# Substitutions in a helical minibinder against a DUF3168 protein

The starting design is a 63-residue minibinder that lays two helices across the strands of its target, a DUF3168 domain-containing protein from Alphaproteobacteria.

Target: MTDTAFPLQEAAFAAIASDPTVQSLLGNPVRFYDVAPESPTFPFAVFGDWKTSAYAGLPGAFEHDIRIRIFSRYGGRKETRQIMSALHDVLHDAPLSAPGHRLVSMRFVFSDVFLRADRGSWDGIMRFRAVDEVLAE

Starting design: MSPYERAMRAILRAMLALTQLYNENPGESEGDVALRAAIRETVDALDELYSEVARALIRARRQ

Predicted starting complex, target first:
Amino acid sequence: MTDTAFPLQEAAFAAIASDPTVQSLLGNPVRFYDVAPESPTFPFAVFGDWKTSAYAGLPGAFEHDIRIRIFSRYGGRKETRQIMSALHDVLHDAPLSAPGHRLVSMRFVFSDVFLRADRGSWDGIMRFRAVDEVLAE
Amino acid sequence: MSPYERAMRAILRAMLALTQLYNENPGESEGDVALRAAIRETVDALDELYSEVARALIRARRQ
């Protein structure tokens, strides 16, 4: 079975990690993780759940629900919104190159920012949706 | 540009505008709460429609 999520996730991470604006906000090397370290340095971001589903009736076509979580201890929404803006600019409509796949679309869906008073952080959530096809040959 | 691609672009513009409005209204009044709930429902519906149009585009290209 062809894994359609891993090549796209690697391409998305590479684009994020190499972007100068993201680096200025999340550090270099970038504090963007698949699994956050036990005691992460703030601000940081992670991929949340990444769900890949086949399109019904379209062999080899897949849809990806991509979630990103952002964590900031700046006193207000500003830092979280700056990180979200940088991530949006990297990913929305991005021509990501994943081996053996054709990206049909990458789109921003939704975002929100909220206070986690129990952690002293302003958390961001972002949702992206991607559609790609596995290339034969 | 195909009709599918035009529809997808229009849906994305609407979703971006609605999300911006959502984030400019932090839910402090009863009116803000109702507006935010309506936006979230609408964005979710538009996302589902985008997915269906993208599926139709792929199907049309394979014919």

Helix 1 rests on target Phe108 through Asp112. Helix 2 runs from Phe110 past Arg107 to the loop around Leu58. No binding is measured here; all structures and outcomes are computational predictions.

Each trial alters the best design so far, called the template. Substituted residues belong to the binder, and their partners to the target.

## Arg62 to Glu

Problem: State whether Arg62 to Glu is predicted to be favourable or unfavourable for binding.

Solution: Unfavourable. Arg62, at the end of helix 2, hydrogen-bonds to the Pro59 backbone and forms a salt bridge with Glu133. Glutamate would face a like charge, and the variant cannot be placed reliably.

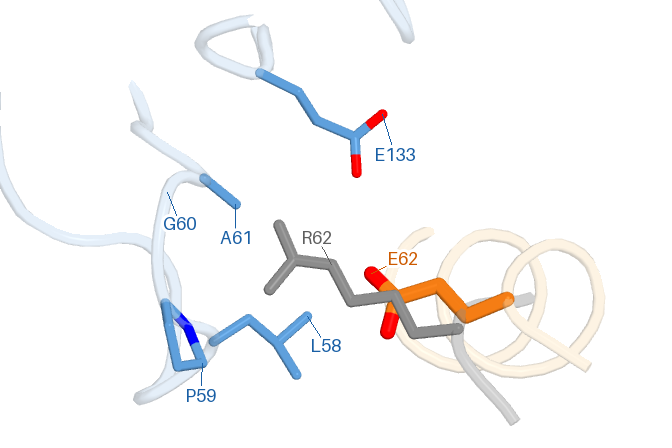
Arg62 to Glu near Pro59 and Glu133, with the old side chain gray, the new one orange and target residues blue. Here and below, any dashes link polar atoms that lie close in one sampled model; the description keeps to bonds found in a majority of the models.

## Asn23 to Glu, Tyr50 to Arg, Ser51 to Met

Problem: Assume Asn23 to Glu, Tyr50 to Arg and Ser51 to Met are introduced together. Is binding predicted to drop?

Solution: Yes, sharply. In the template, Asn23 hydrogen-bonds to Arg81 and Ser111, Tyr50 lies against Ser105 and Arg107, and Ser51 hydrogen-bonds to Tyr55 and Glu63. The variant's pose is uncertain, and no single substitution can be blamed.

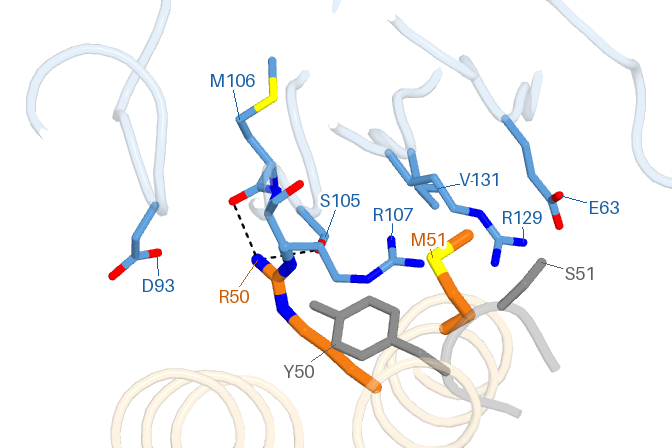
Tyr50 to Arg and Ser51 to Met near Glu63, Ser105 and Arg107.

## Arg62 to Ser

Problem: Would Arg62 to Ser be a predicted gain or loss for binding?

Solution: A large loss. No dependable pose emerges. Serine is uncharged and probably too short to reach Pro59 or Glu133.

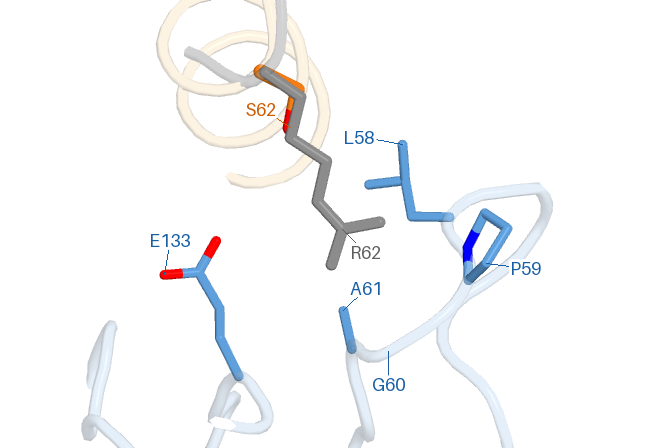
Arg62 to Ser near Pro59 and Glu133.

## Arg62 to Thr

Problem: Is Arg62 to Thr expected to be favourable or unfavourable?

Solution: Unfavourable, with placement again uncertain. Threonine also lacks arginine's reach and charge, though the contacts don't explain why it costs less than serine.

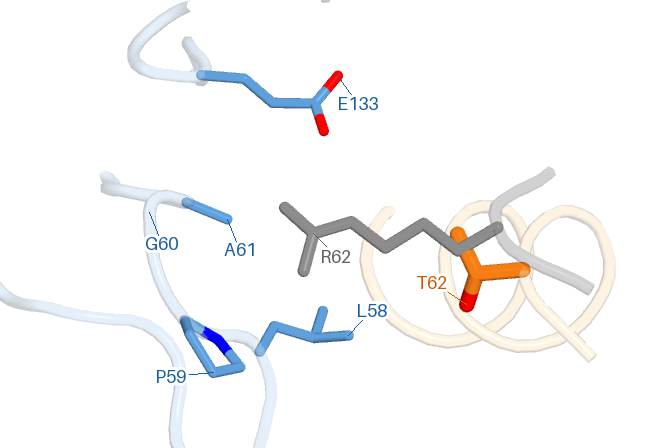
Arg62 to Thr, overlaid on the template's pose, near Pro59 and Glu133.

## Arg61 to Lys

Problem: Assume Arg61 becomes Lys. Is binding predicted to drop?

Solution: No, it stays about level. Arg61 only grazes Val104, and lysine finds no lasting partner, so little seems at stake. Elsewhere, binder Leu16 gains His88 and binder Ile58 trades Tyr55 for Val104.

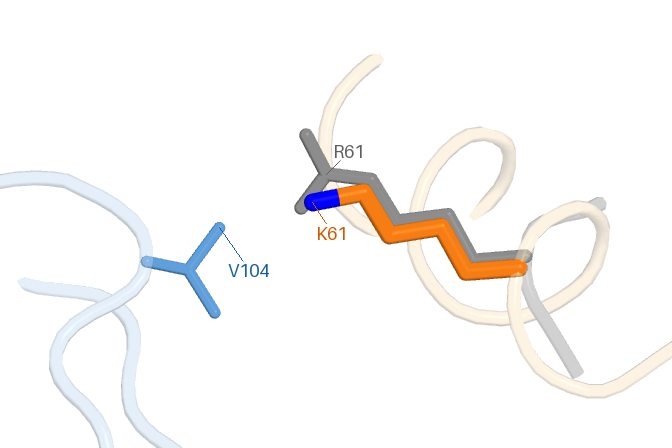
Arg61 to Lys beside Val104.

## Ile58 to Ala

Problem: Would Ile58 to Ala be a modelled gain or loss?

Solution: A large loss. Binder Ile58 nestles against target Tyr55, Leu58 and Ala61. Alanine probably leaves this hydrophobic patch underfilled, and the complex has no convincing arrangement.

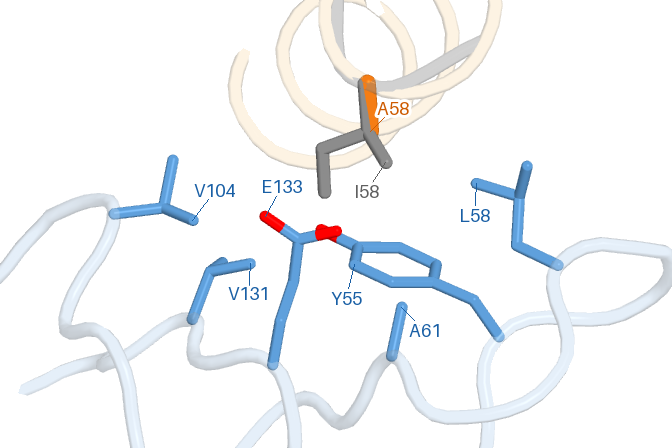
Ile58 to Ala, overlaid on the template's pose, near Tyr55, Leu58 and Ala61.

## Asp47 to Gln

Problem: State whether Asp47 to Gln is predicted to help or hurt binding.

Solution: It hurts badly. Asp47, midway along helix 2, forms salt bridges with Arg107 and Arg129 and touches Val109. Neutral glutamine cannot balance those arginines, which may be why no reliable pose remains.

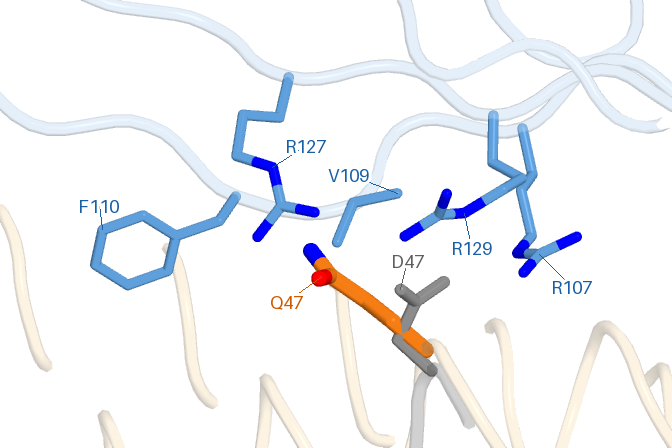
Asp47 to Gln, overlaid on the template's pose, near Arg107 and Arg129.

## Arg36 to Lys

Problem: Suppose Arg36 becomes Lys. Is binding expected to fall?

Solution: No, it holds about steady. Arg36, early in helix 2, pairs with Asp112, while lysine makes no consistent contact. That salt bridge appears dispensable.

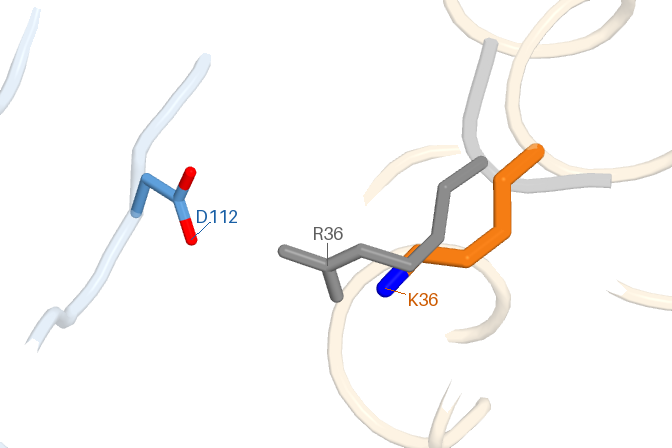
Arg36 to Lys beside Asp112.

## Tyr22 to Leu

Problem: Would Tyr22 to Leu be a predicted gain or loss?

Solution: A loss. Tyr22, late in helix 1, rests against Phe110 and Asp112 and hydrogen-bonds to the latter. Leucine has neither ring nor hydroxyl, and the variant's position is poorly defined.

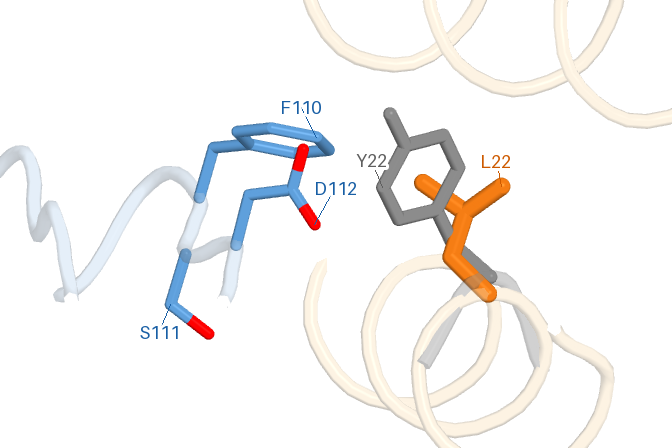
Tyr22 to Leu, overlaid on the template's pose, near Phe110 and Asp112.

## Ala54 to Asp

Problem: Is Ala54 to Asp computed to be favourable or unfavourable?

Solution: Strongly unfavourable. Ala54, on helix 2, brushes Tyr55 and Val131. No trustworthy pose is found, plausibly because aspartate would have to shed water against a nonpolar surface.

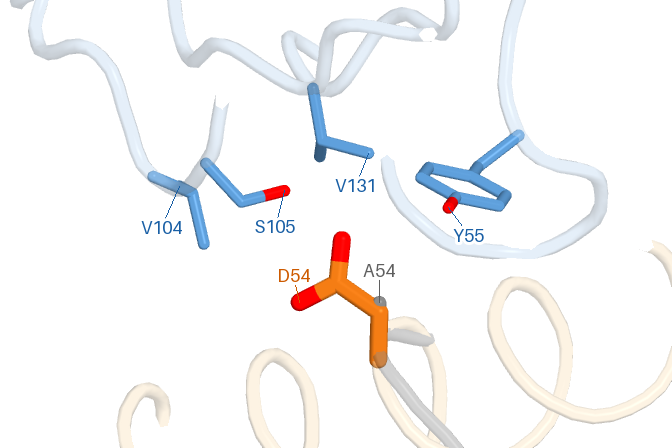
Ala54 to Asp, overlaid on the template's pose, near Tyr55 and Val131.

## Leu12 to Ser

Problem: Assume Leu12 becomes Ser. Is binding predicted to drop?

Solution: No, it rises markedly, and this becomes the template. Leu12, on helix 1, presses against His92 and Arg107, whereas serine only skims them and Phe108. A small polar group may suit these polar neighbours, but the contacts don't explain so large a gain: binder Arg36 also loses its salt bridge, and binder Arg40 approaches the like-charged Arg127.

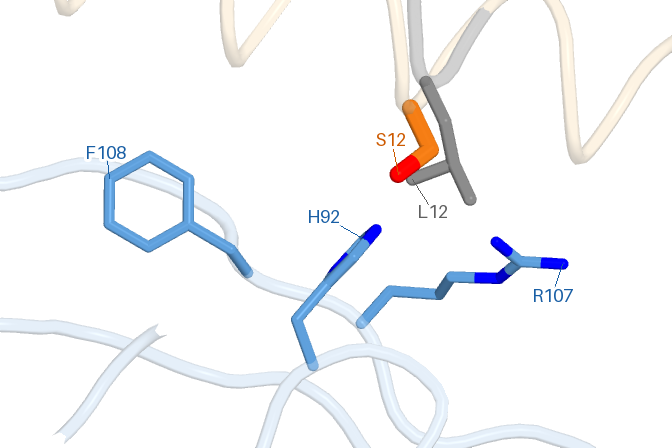
Leu12 to Ser near His92, Arg107 and Phe108.

## Tyr22 to Trp

Problem: Would Tyr22 to Trp be an expected gain or loss?

Solution: Neither, so tyrosine stays. In the new template, Tyr22 lies against Phe110 and Asp112 without its hydrogen bond. Tryptophan keeps the packing and restores a bond to Asp112, suggesting that the bond adds little.

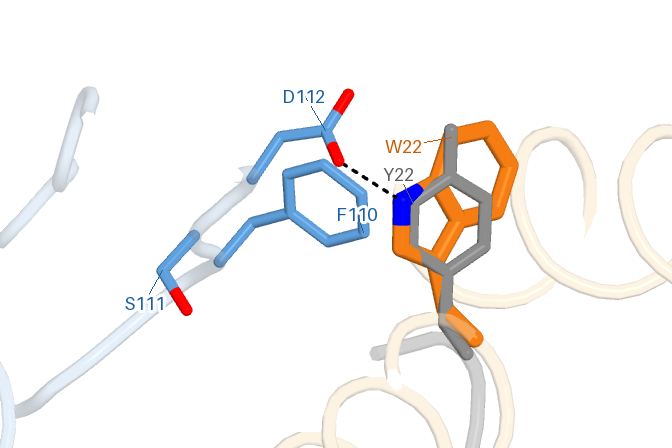
Tyr22 to Trp near Phe110 and Asp112.

## Tyr22 to Arg

Problem: State whether Tyr22 to Arg is predicted to be favourable or unfavourable.

Solution: Unfavourable. Arginine still touches Phe110 and replaces tyrosine's packing against Asp112 with a salt bridge. Charge pairing apparently cannot make up for an aromatic ring.

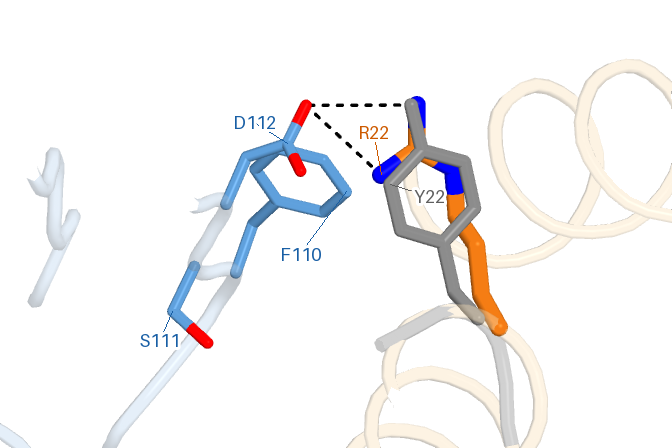
Tyr22 to Arg near Phe110 and Asp112.

## Tyr22 to Leu, with Ser12 present

Problem: Assume Tyr22 to Leu is introduced into this template. Is binding predicted to drop?

Solution: Yes, steeply. Leucine keeps Phe110 but loses Asp112, and binder Asn23 loses its bond to the Ser111 backbone. Binder Arg36 and Arg40 now pair with Asp112, and Pro26 meets Arg77, without rescuing the design. A broad ring seems the best fit here.

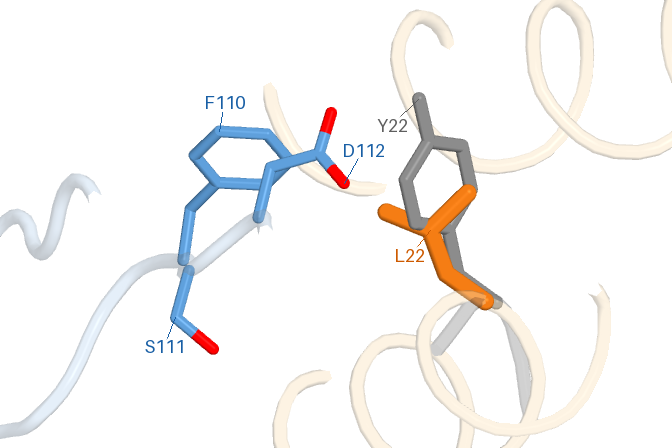
Tyr22 to Leu near Phe110, Ser111 and Asp112.

## Arg62 to Phe

Problem: Would Arg62 to Phe be a modelled gain or loss?

Solution: A loss. Arg62 now leans on target Leu58 as well as bonding to Pro59 and Glu133. Phenylalanine merely brushes Glu133, so bulk alone does not seem to replace a charged hydrogen-bond donor.

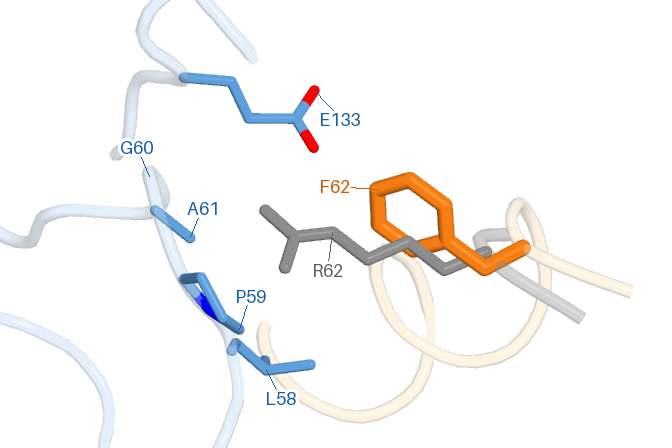
Arg62 to Phe near Leu58, Pro59 and Glu133.

## Asn23 to His

Problem: Is Asn23 to His predicted to be favourable or unfavourable?

Solution: Favourable, and it joins the template. Histidine keeps asparagine's hydrogen bonds to Ser111 and, while losing a backbone bond to Arg81, packs against Arg81 and Asp112. Its ring probably adds surface without sacrificing polarity. On helix 2, Asp44 gains a salt bridge with Arg127, and Arg40 no longer crowds that charge.

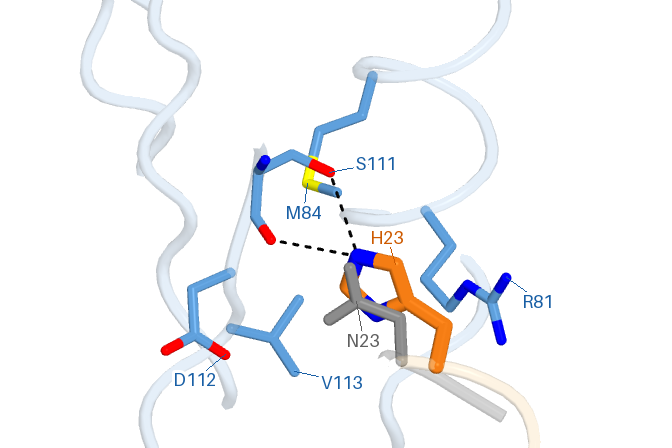
Asn23 to His near Arg81, Ser111 and Asp112.

## Glu24 to Asp, Asp32 to Lys, Ala54 to Leu

Problem: Assume Glu24 to Asp, Asp32 to Lys and Ala54 to Leu are made together. Is binding predicted to drop?

Solution: No, it rises, and all three are kept. Asp24 forms a salt bridge with Arg81, where glutamate had no stable partner. Position 32 has no lasting target contact either way. Leu54 covers Tyr55 as well as alanine's partner Val131, suiting that nonpolar patch. Elsewhere, binder Pro26 reaches Arg77, while salt bridges to Arg127 disappear. The credit cannot be divided among the substitutions.

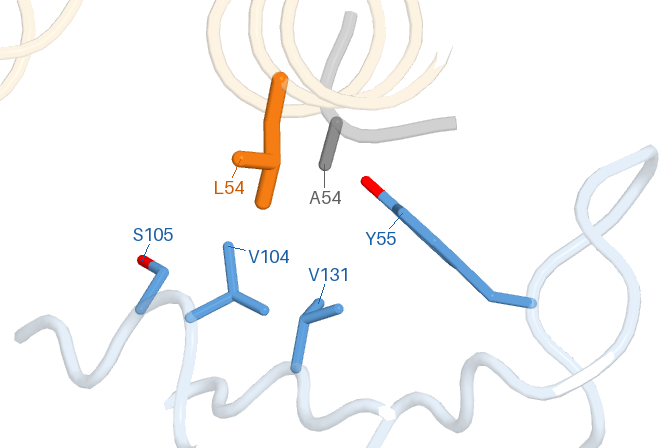
Ala54 to Leu near Tyr55 and Val131.

## What this target wants

The best design carries Ser12, His23, Asp24, Lys32 and Leu54. It is predicted to bind far better than the start, with a confidently modelled interface.

Final design: MSPYERAMRAISRAMLALTQLYHDNPGESEGKVALRAAIRETVDALDELYSEVLRALIRARRQ

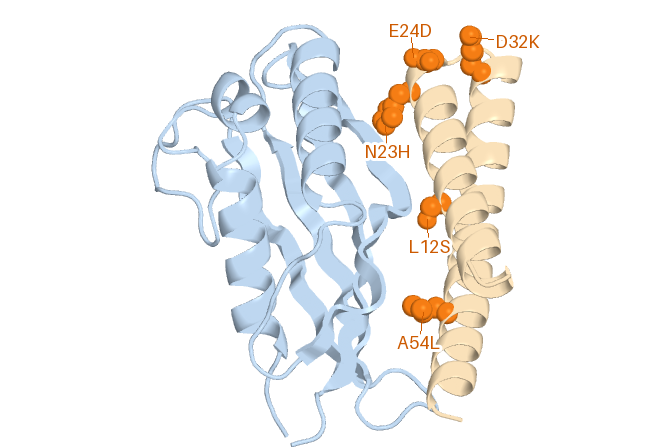
The final complex, with the target pale blue, the binder pale orange and side chains that differ from the start as orange spheres.

On helix 1, the predictions favour a small polar residue at 12, an aromatic ring at 22 against Phe110, and histidine at 23 bonding to Ser111. Met15, Leu16 and Thr19 cover target Phe108 through Phe110, though they are untested.

On helix 2, they favour aspartate at 47 for Arg107 and Arg129, hydrophobic bulk at 58 beside Tyr55, and arginine at 62 for Pro59 and Glu133. Leu54 and Asp24 look well matched, but are supported only as part of a group. Positions 36 and 61 tolerate lysine.

The predictions argue against neutralising Asp47, shrinking Ile58, placing an acid at 54, or giving up the ring at 22 or the arginine at 62.